Target, a MalT-like TPR region domain-containing protein from Methanomassiliicoccales: MAETSIGLRSVKDAEECLGKLAGIGSRHALEVRSQILVLQKRYEEAATIAERAMEEVGGPLPAEIAAEAHASIGNLEKARELCDIAANETLRTLDGAWIDRIFCTRARIAFAEKDTAATMDNLEKAWQSAPEGRRPAYRHMIDAVSEGTDPGFQAL

Starting minibinder, 66 residues: SKSPREILEEELKKANKRYEEVQRRFEAARESGDDEKVKKLMKILLILQRIIHIIIRILFALDEAS

The binder's two helices lay across a mostly helical site. On the target, Cys17, Leu21, Val32, Ile36 and Leu39 formed a nonpolar strip, flanked by charged residues including Arg9, Asp13, Glu31 and Glu68. A second patch included Gly133, Ala137, His140 and the target's C-terminal end. All structures and binding effects here, however plausible, were computed rather than measured.

## Trial 1: F26E

With F26E, binding was expected to decrease relative to the starting design. Phe26, on the binder's first helix, had rested against target His140, whereas the glutamate could not be placed reliably. A charged side chain was probably a poor substitute for that ring contact.

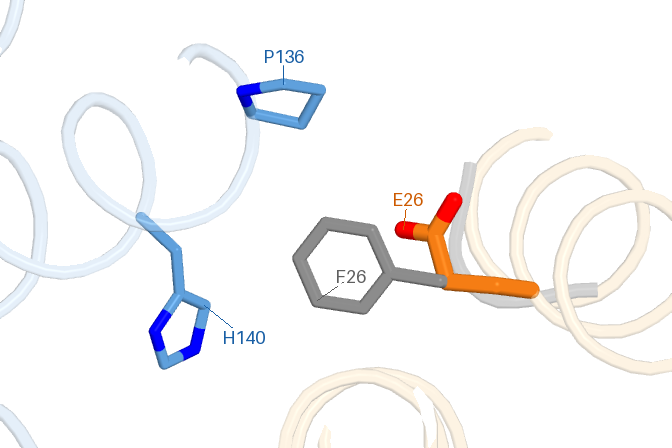
F26E near target Pro136 and His140, with the old side chain gray, the new one orange and target residues blue. Only one of the repeated predictions is pictured each time, with dashes for its possible hydrogen bonds; the description keeps to bonds found in a majority of the models.

## Trial 2: E11R

Calculations indicated that E11R strongly favored complex formation. Glu11, on the first helix, had put its negative charge beside target Asp13. Arginine turned that repulsion into a salt bridge, which apparently outweighed its own closeness to target Arg9. This design became the current lead.

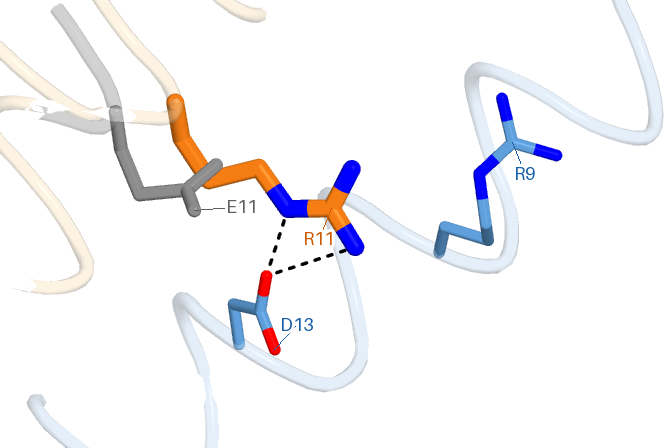
E11R beside target Arg9 and Asp13.

## Trial 3: L8Y and L46Y

Incorporating L8Y and L46Y was predicted to reduce affinity, so neither was kept. Binder Tyr8 still touched target Cys17. On the second helix, Tyr46 gave up target Ala155 and hydrogen-bonded to Glu68. The bridge between binder Arg11 and target Asp13 disappeared, which may have contributed.

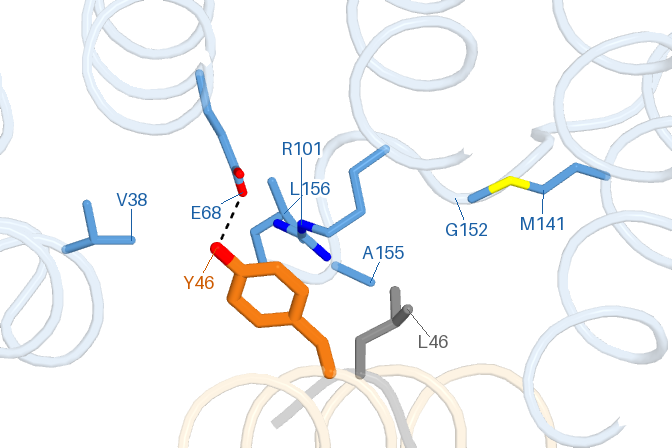
L46Y among target Glu68, Ala155 and Leu156.

## Trial 4: P4M and L46F

The P4M and L46F variant was a keeper, modelled to bind better. Near the binder's N-terminus, Met4 lay against target Glu16 and Cys17, where proline had touched Lys20. Phe46 kept target Leu156 and traded Ala155 for Ala137. Either larger side chain could have improved nonpolar packing, and both joined the current lead.

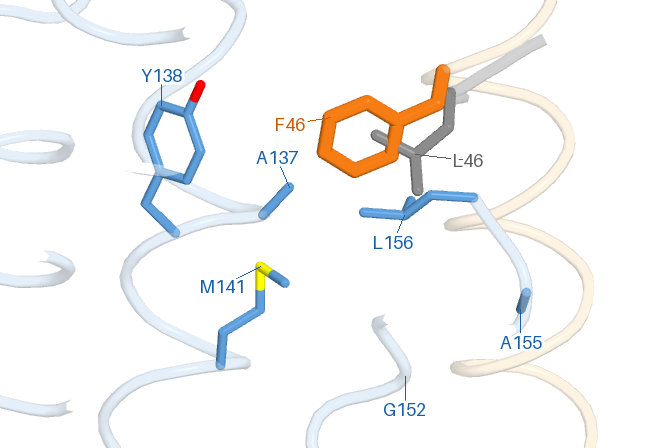
L46F among target Ala137, Met141, Ala155 and Leu156.

## Trial 5: K14E and I58L

With K14E and I58L, the predicted grip was tighter than before. Binder Lys14 had lacked a steady partner, while glutamate paired with target Arg9. On the second helix, Leu58 kept target Ala14, Cys17 and Val32 but left Leu21. The new charge pair may have helped, though neither swap was tested alone. Both were carried forward.

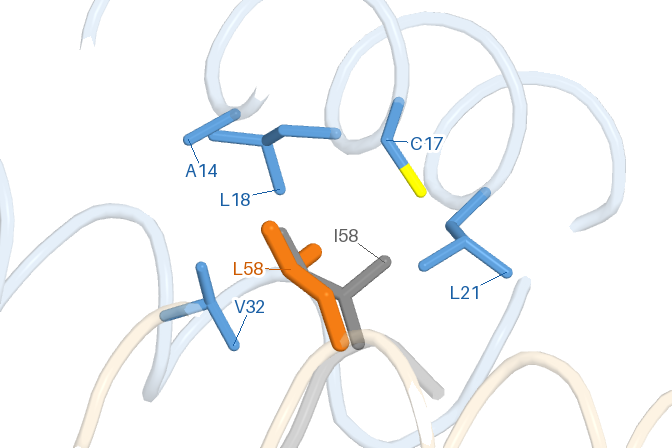
I58L among target Ala14, Cys17, Leu21 and Val32.

## Trial 6: R30T and V38H

In computed binding, R30T with V38H underperformed the current lead. Binder Arg30 had leaned on target His140 and paired with Asp143, and the short threonine did neither. His38 added a hydrogen bond to the valine's contact with target His140, apparently too little to compensate.

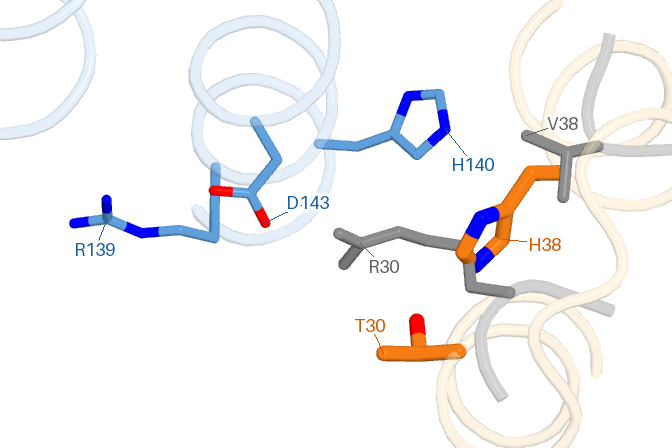
R30T and V38H near target His140 and Asp143.

## Trial 7: R50Q and A61V

With R50Q and A61V, binding was expected to fall far below the current lead's. Binder Arg50 had stretched across target Val38 and Leu39 to pair with Glu68, despite nearby Arg101. Glutamine kept only Leu39. Val61 touched target Leu21 and His28 as alanine had. The lost salt bridge was a likely cost, though crowding by valine was also possible.

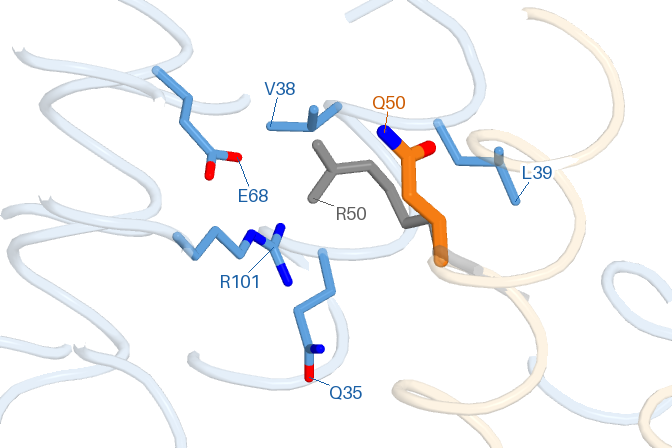
R50Q among target Val38, Leu39, Glu68 and Arg101.

## Trial 8: R11K and R57F

Calculations indicated that R11K with R57F strongly disfavored complex formation. Binder Arg11 had paired with target Asp13, while Arg57 had paired with target Glu31 and lain against Leu61 and Trp98. Neither replacement took a well-defined position in the model, so the loss of these pairs was only a tentative explanation.

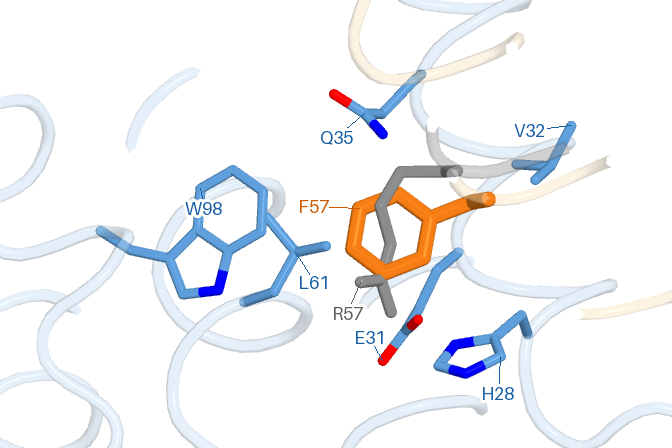
R57F near target Glu31, Leu61 and Trp98.

## Trial 9: L8Y and E14L

Introducing L8Y and E14L lowered predicted affinity. Binder Tyr8 hydrogen-bonded to target Glu16 and reached Lys20, but left Asp13, and its binder neighbors Met4 and Ile7 lost their contacts. Leu14 could not pair with target Arg9. These losses along the first helix seemed to outweigh gains elsewhere.

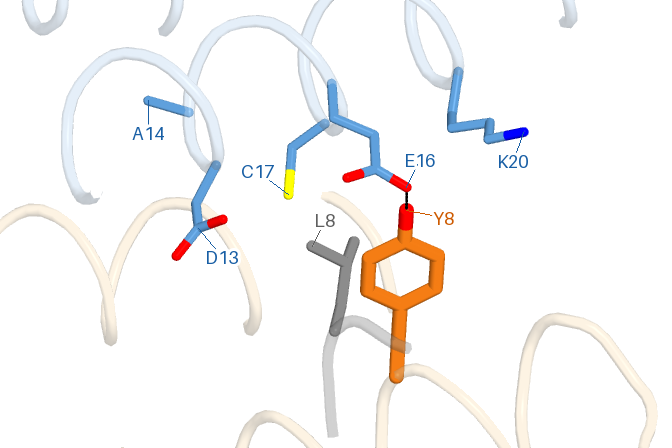
L8Y near target Asp13, Glu16, Cys17 and Lys20.

## Trial 10: Y19L and E64S

The Y19L and E64S variant was dropped, as it was modelled to bind worse. Binder Tyr19 had hydrogen-bonded to the backbone of target Gly133, which a leucine side chain cannot do. Near the binder's C-terminus, Glu64 had paired with target Arg27 and hydrogen-bonded to His28, whereas serine only grazed His28. Either loss could have mattered.

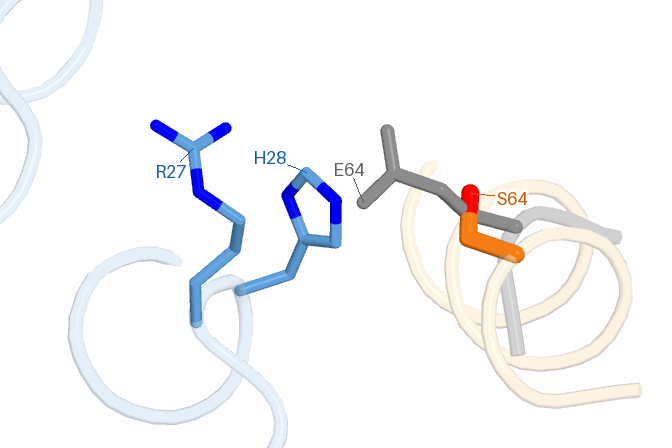
E64S beside target Arg27 and His28.

## Trial 11: R50L and L58S

With R50L and L58S, the predicted grip was much looser. Binder Leu50 kept target Leu39 but lost Val38 and the bridge to Glu68. Ser58 touched target Cys17 and Leu21 but no longer Ala14 or Val32, probably leaving a nonpolar pocket poorly filled.

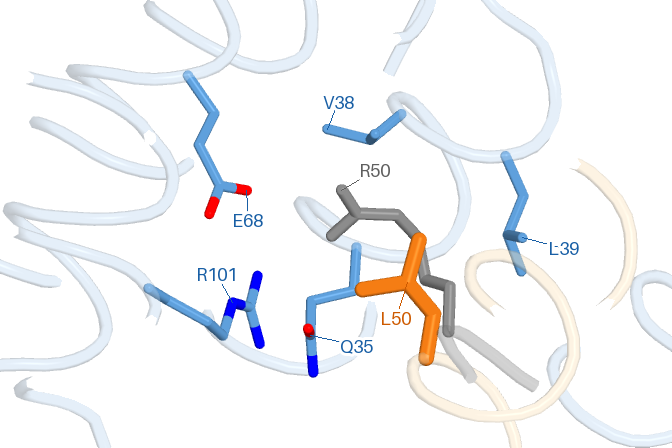
R50L among target Val38, Leu39 and Glu68.

## Trial 12: E14Q and R18E

Computed binding with E14Q and R18E roughly paralleled the current lead's, and neither was adopted. Binder Gln14 exchanged the bridge to target Arg9 for contact with Ile6. Glu18 stayed on target Ile6 and added Thr4. The bridge thus appeared dispensable, at least in this combination.

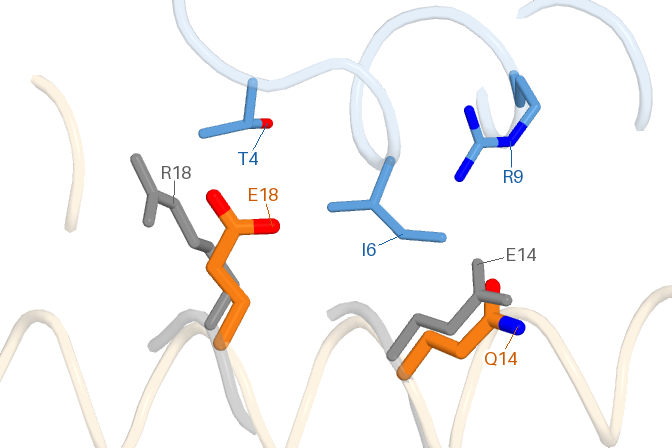
R18E and E14Q near target Thr4, Ile6 and Arg9.

## Trial 13: I44R

With I44R, binding was expected to stay about level, and the current lead stood. Arginine kept the isoleucine's contact with target Glu3 and added a salt bridge to it, while binder Gln23 lost its hydrogen bond to target Gly133. These may have cancelled, or a charge pair on a terminal loop may have been worth little.

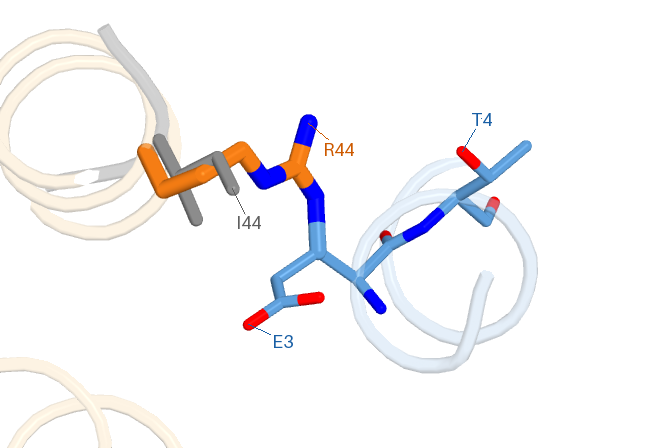
I44R beside target Glu3 and Thr4.

## Trial 14: Q49H and L58F

By calculation, Q49H with L58F greatly disfavored complex formation. Binder Gln49 had touched target Arg134, and histidine added a hydrogen bond there and contact with Arg101. Phe58 left target Ala14 and Val32 for Leu21, and binder Met4, Ile7 and Leu8 each lost a contact. The ring may have been too bulky for the pocket.

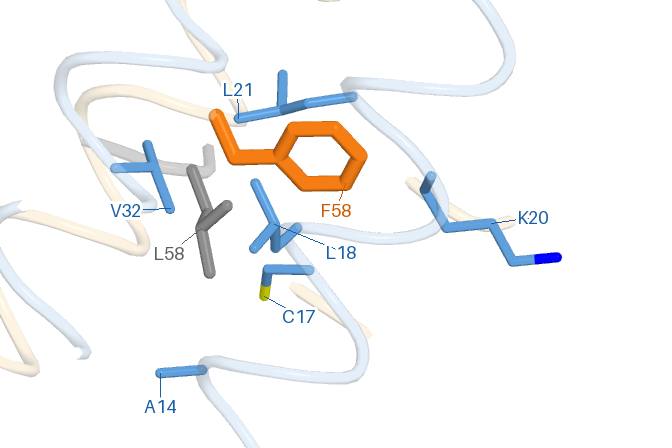
L58F among target Ala14, Cys17, Leu21 and Val32.

## Trial 15: Q49D

Incorporating Q49D was predicted to leave affinity about the same, so glutamine stayed. Aspartate kept the contact with target Arg134 and formed salt bridges to both it and Arg101. The contacts did not explain the lack of gain, though stripping water from a charged group has a cost.

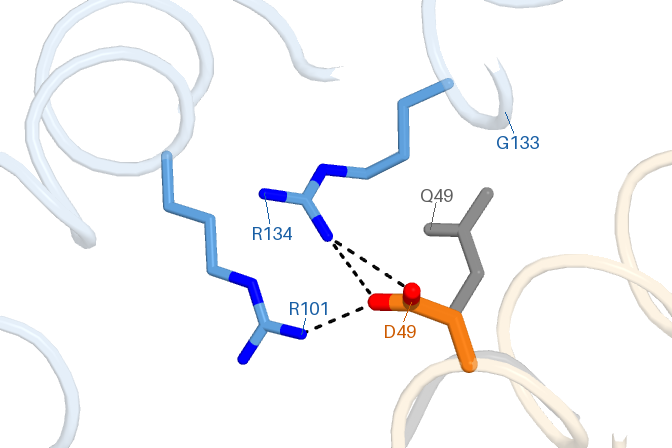
Q49D near target Arg101 and Arg134.

## Trial 16: Q23M and I54Y

The Q23M and I54Y variant was set aside for weaker modelled binding. Binder Met23 stayed on target Pro136 but lost the hydrogen bond to Gly133. Tyr54 kept target Gln35 and Ile36 and reached Ser10, Ala14 and the Val11 backbone. Binder Leu8 and Arg57 each lost a contact, so the larger ring may have disturbed nearby packing.

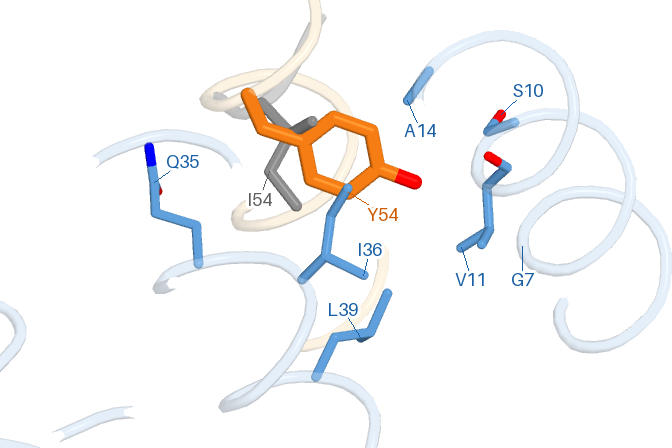
I54Y among target Ser10, Val11, Ala14, Gln35 and Ile36.

## Trial 17: R57L and A61M

With R57L and A61M, the computed grip was looser than before. Binder Leu57 settled on target His28 and Val32, giving up Glu31, Leu61 and Trp98. Met61 reached well beyond alanine, to target Leu18, Ile24, Ser26 and Ala29. That broader packing apparently could not replace the arginine's interactions.

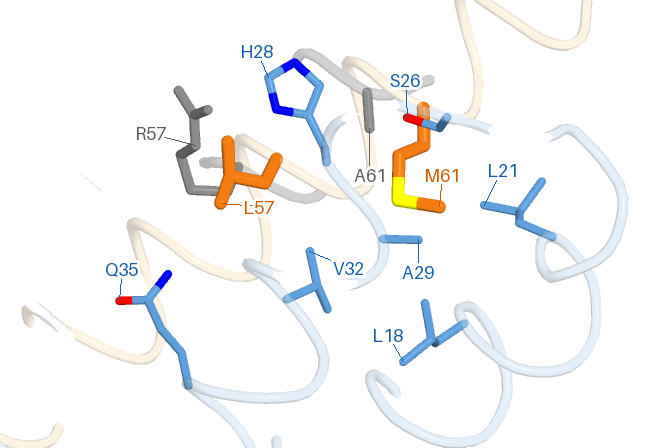
A61M and R57L near target Leu18, Leu21, His28 and Val32.

## Trial 18: R50L and L58M

In predicted binding, R50L with L58M fell short of the current lead. Binder Leu50 touched target Val38 and Leu39 but could not pair with Glu68. Met58 preserved the contacts with target Ala14, Cys17 and Val32. The setback was smaller than with R50L and L58S, suggesting that methionine suited this pocket better than serine.

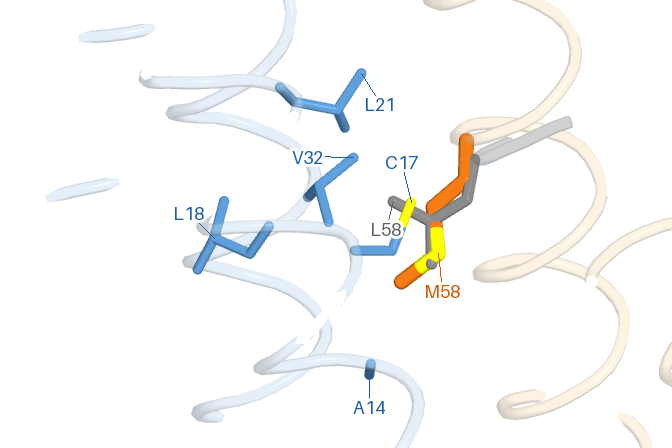
L58M among target Ala14, Cys17 and Val32.

## The resulting design

The best design came from trial 5 and carried P4M, E11R, K14E, L46F and I58L. It was predicted to bind far better than the start, through a confidently modelled interface.

Final sequence: SKSMREILEERLKEANKRYEEVQRRFEAARESGDDEKVKKLMKILFILQRIIHIIIRLLFALDEAS

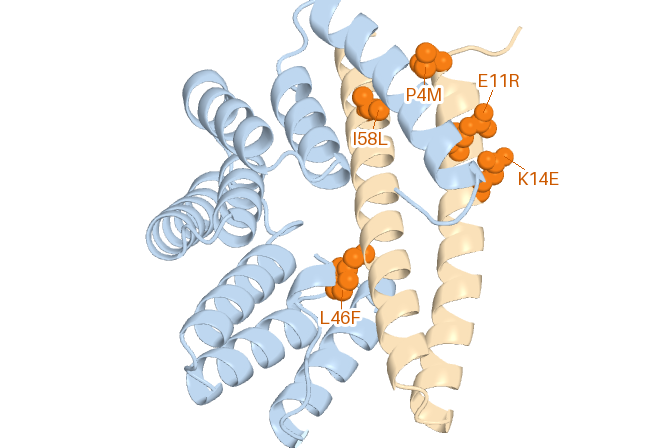
The final complex, with the target pale blue, the binder pale orange and the changed side chains as orange spheres.

## What the target wants

The predictions most clearly favored arginine at binder position 11, facing target Asp13, and phenylalanine at 26, against target His140. Glutamate fared worse at both in single swaps.

Paired swaps gave less direct support for arginines at binder positions 50 and 57, whose long side chains packed on the target while reaching its Glu68 and Glu31. They also favored leucine at 58 in the nonpolar pocket, Met4 together with Phe46, and keeping the polar contacts of binder Tyr19, Gln23, Arg30 and Glu64.

The predictions disfavored designs with serine or phenylalanine at binder position 58, or tyrosine at 8, 46 or 54. Extra salt bridges from positions 44 and 49 brought no computed gain, so adding contacts was not enough by itself.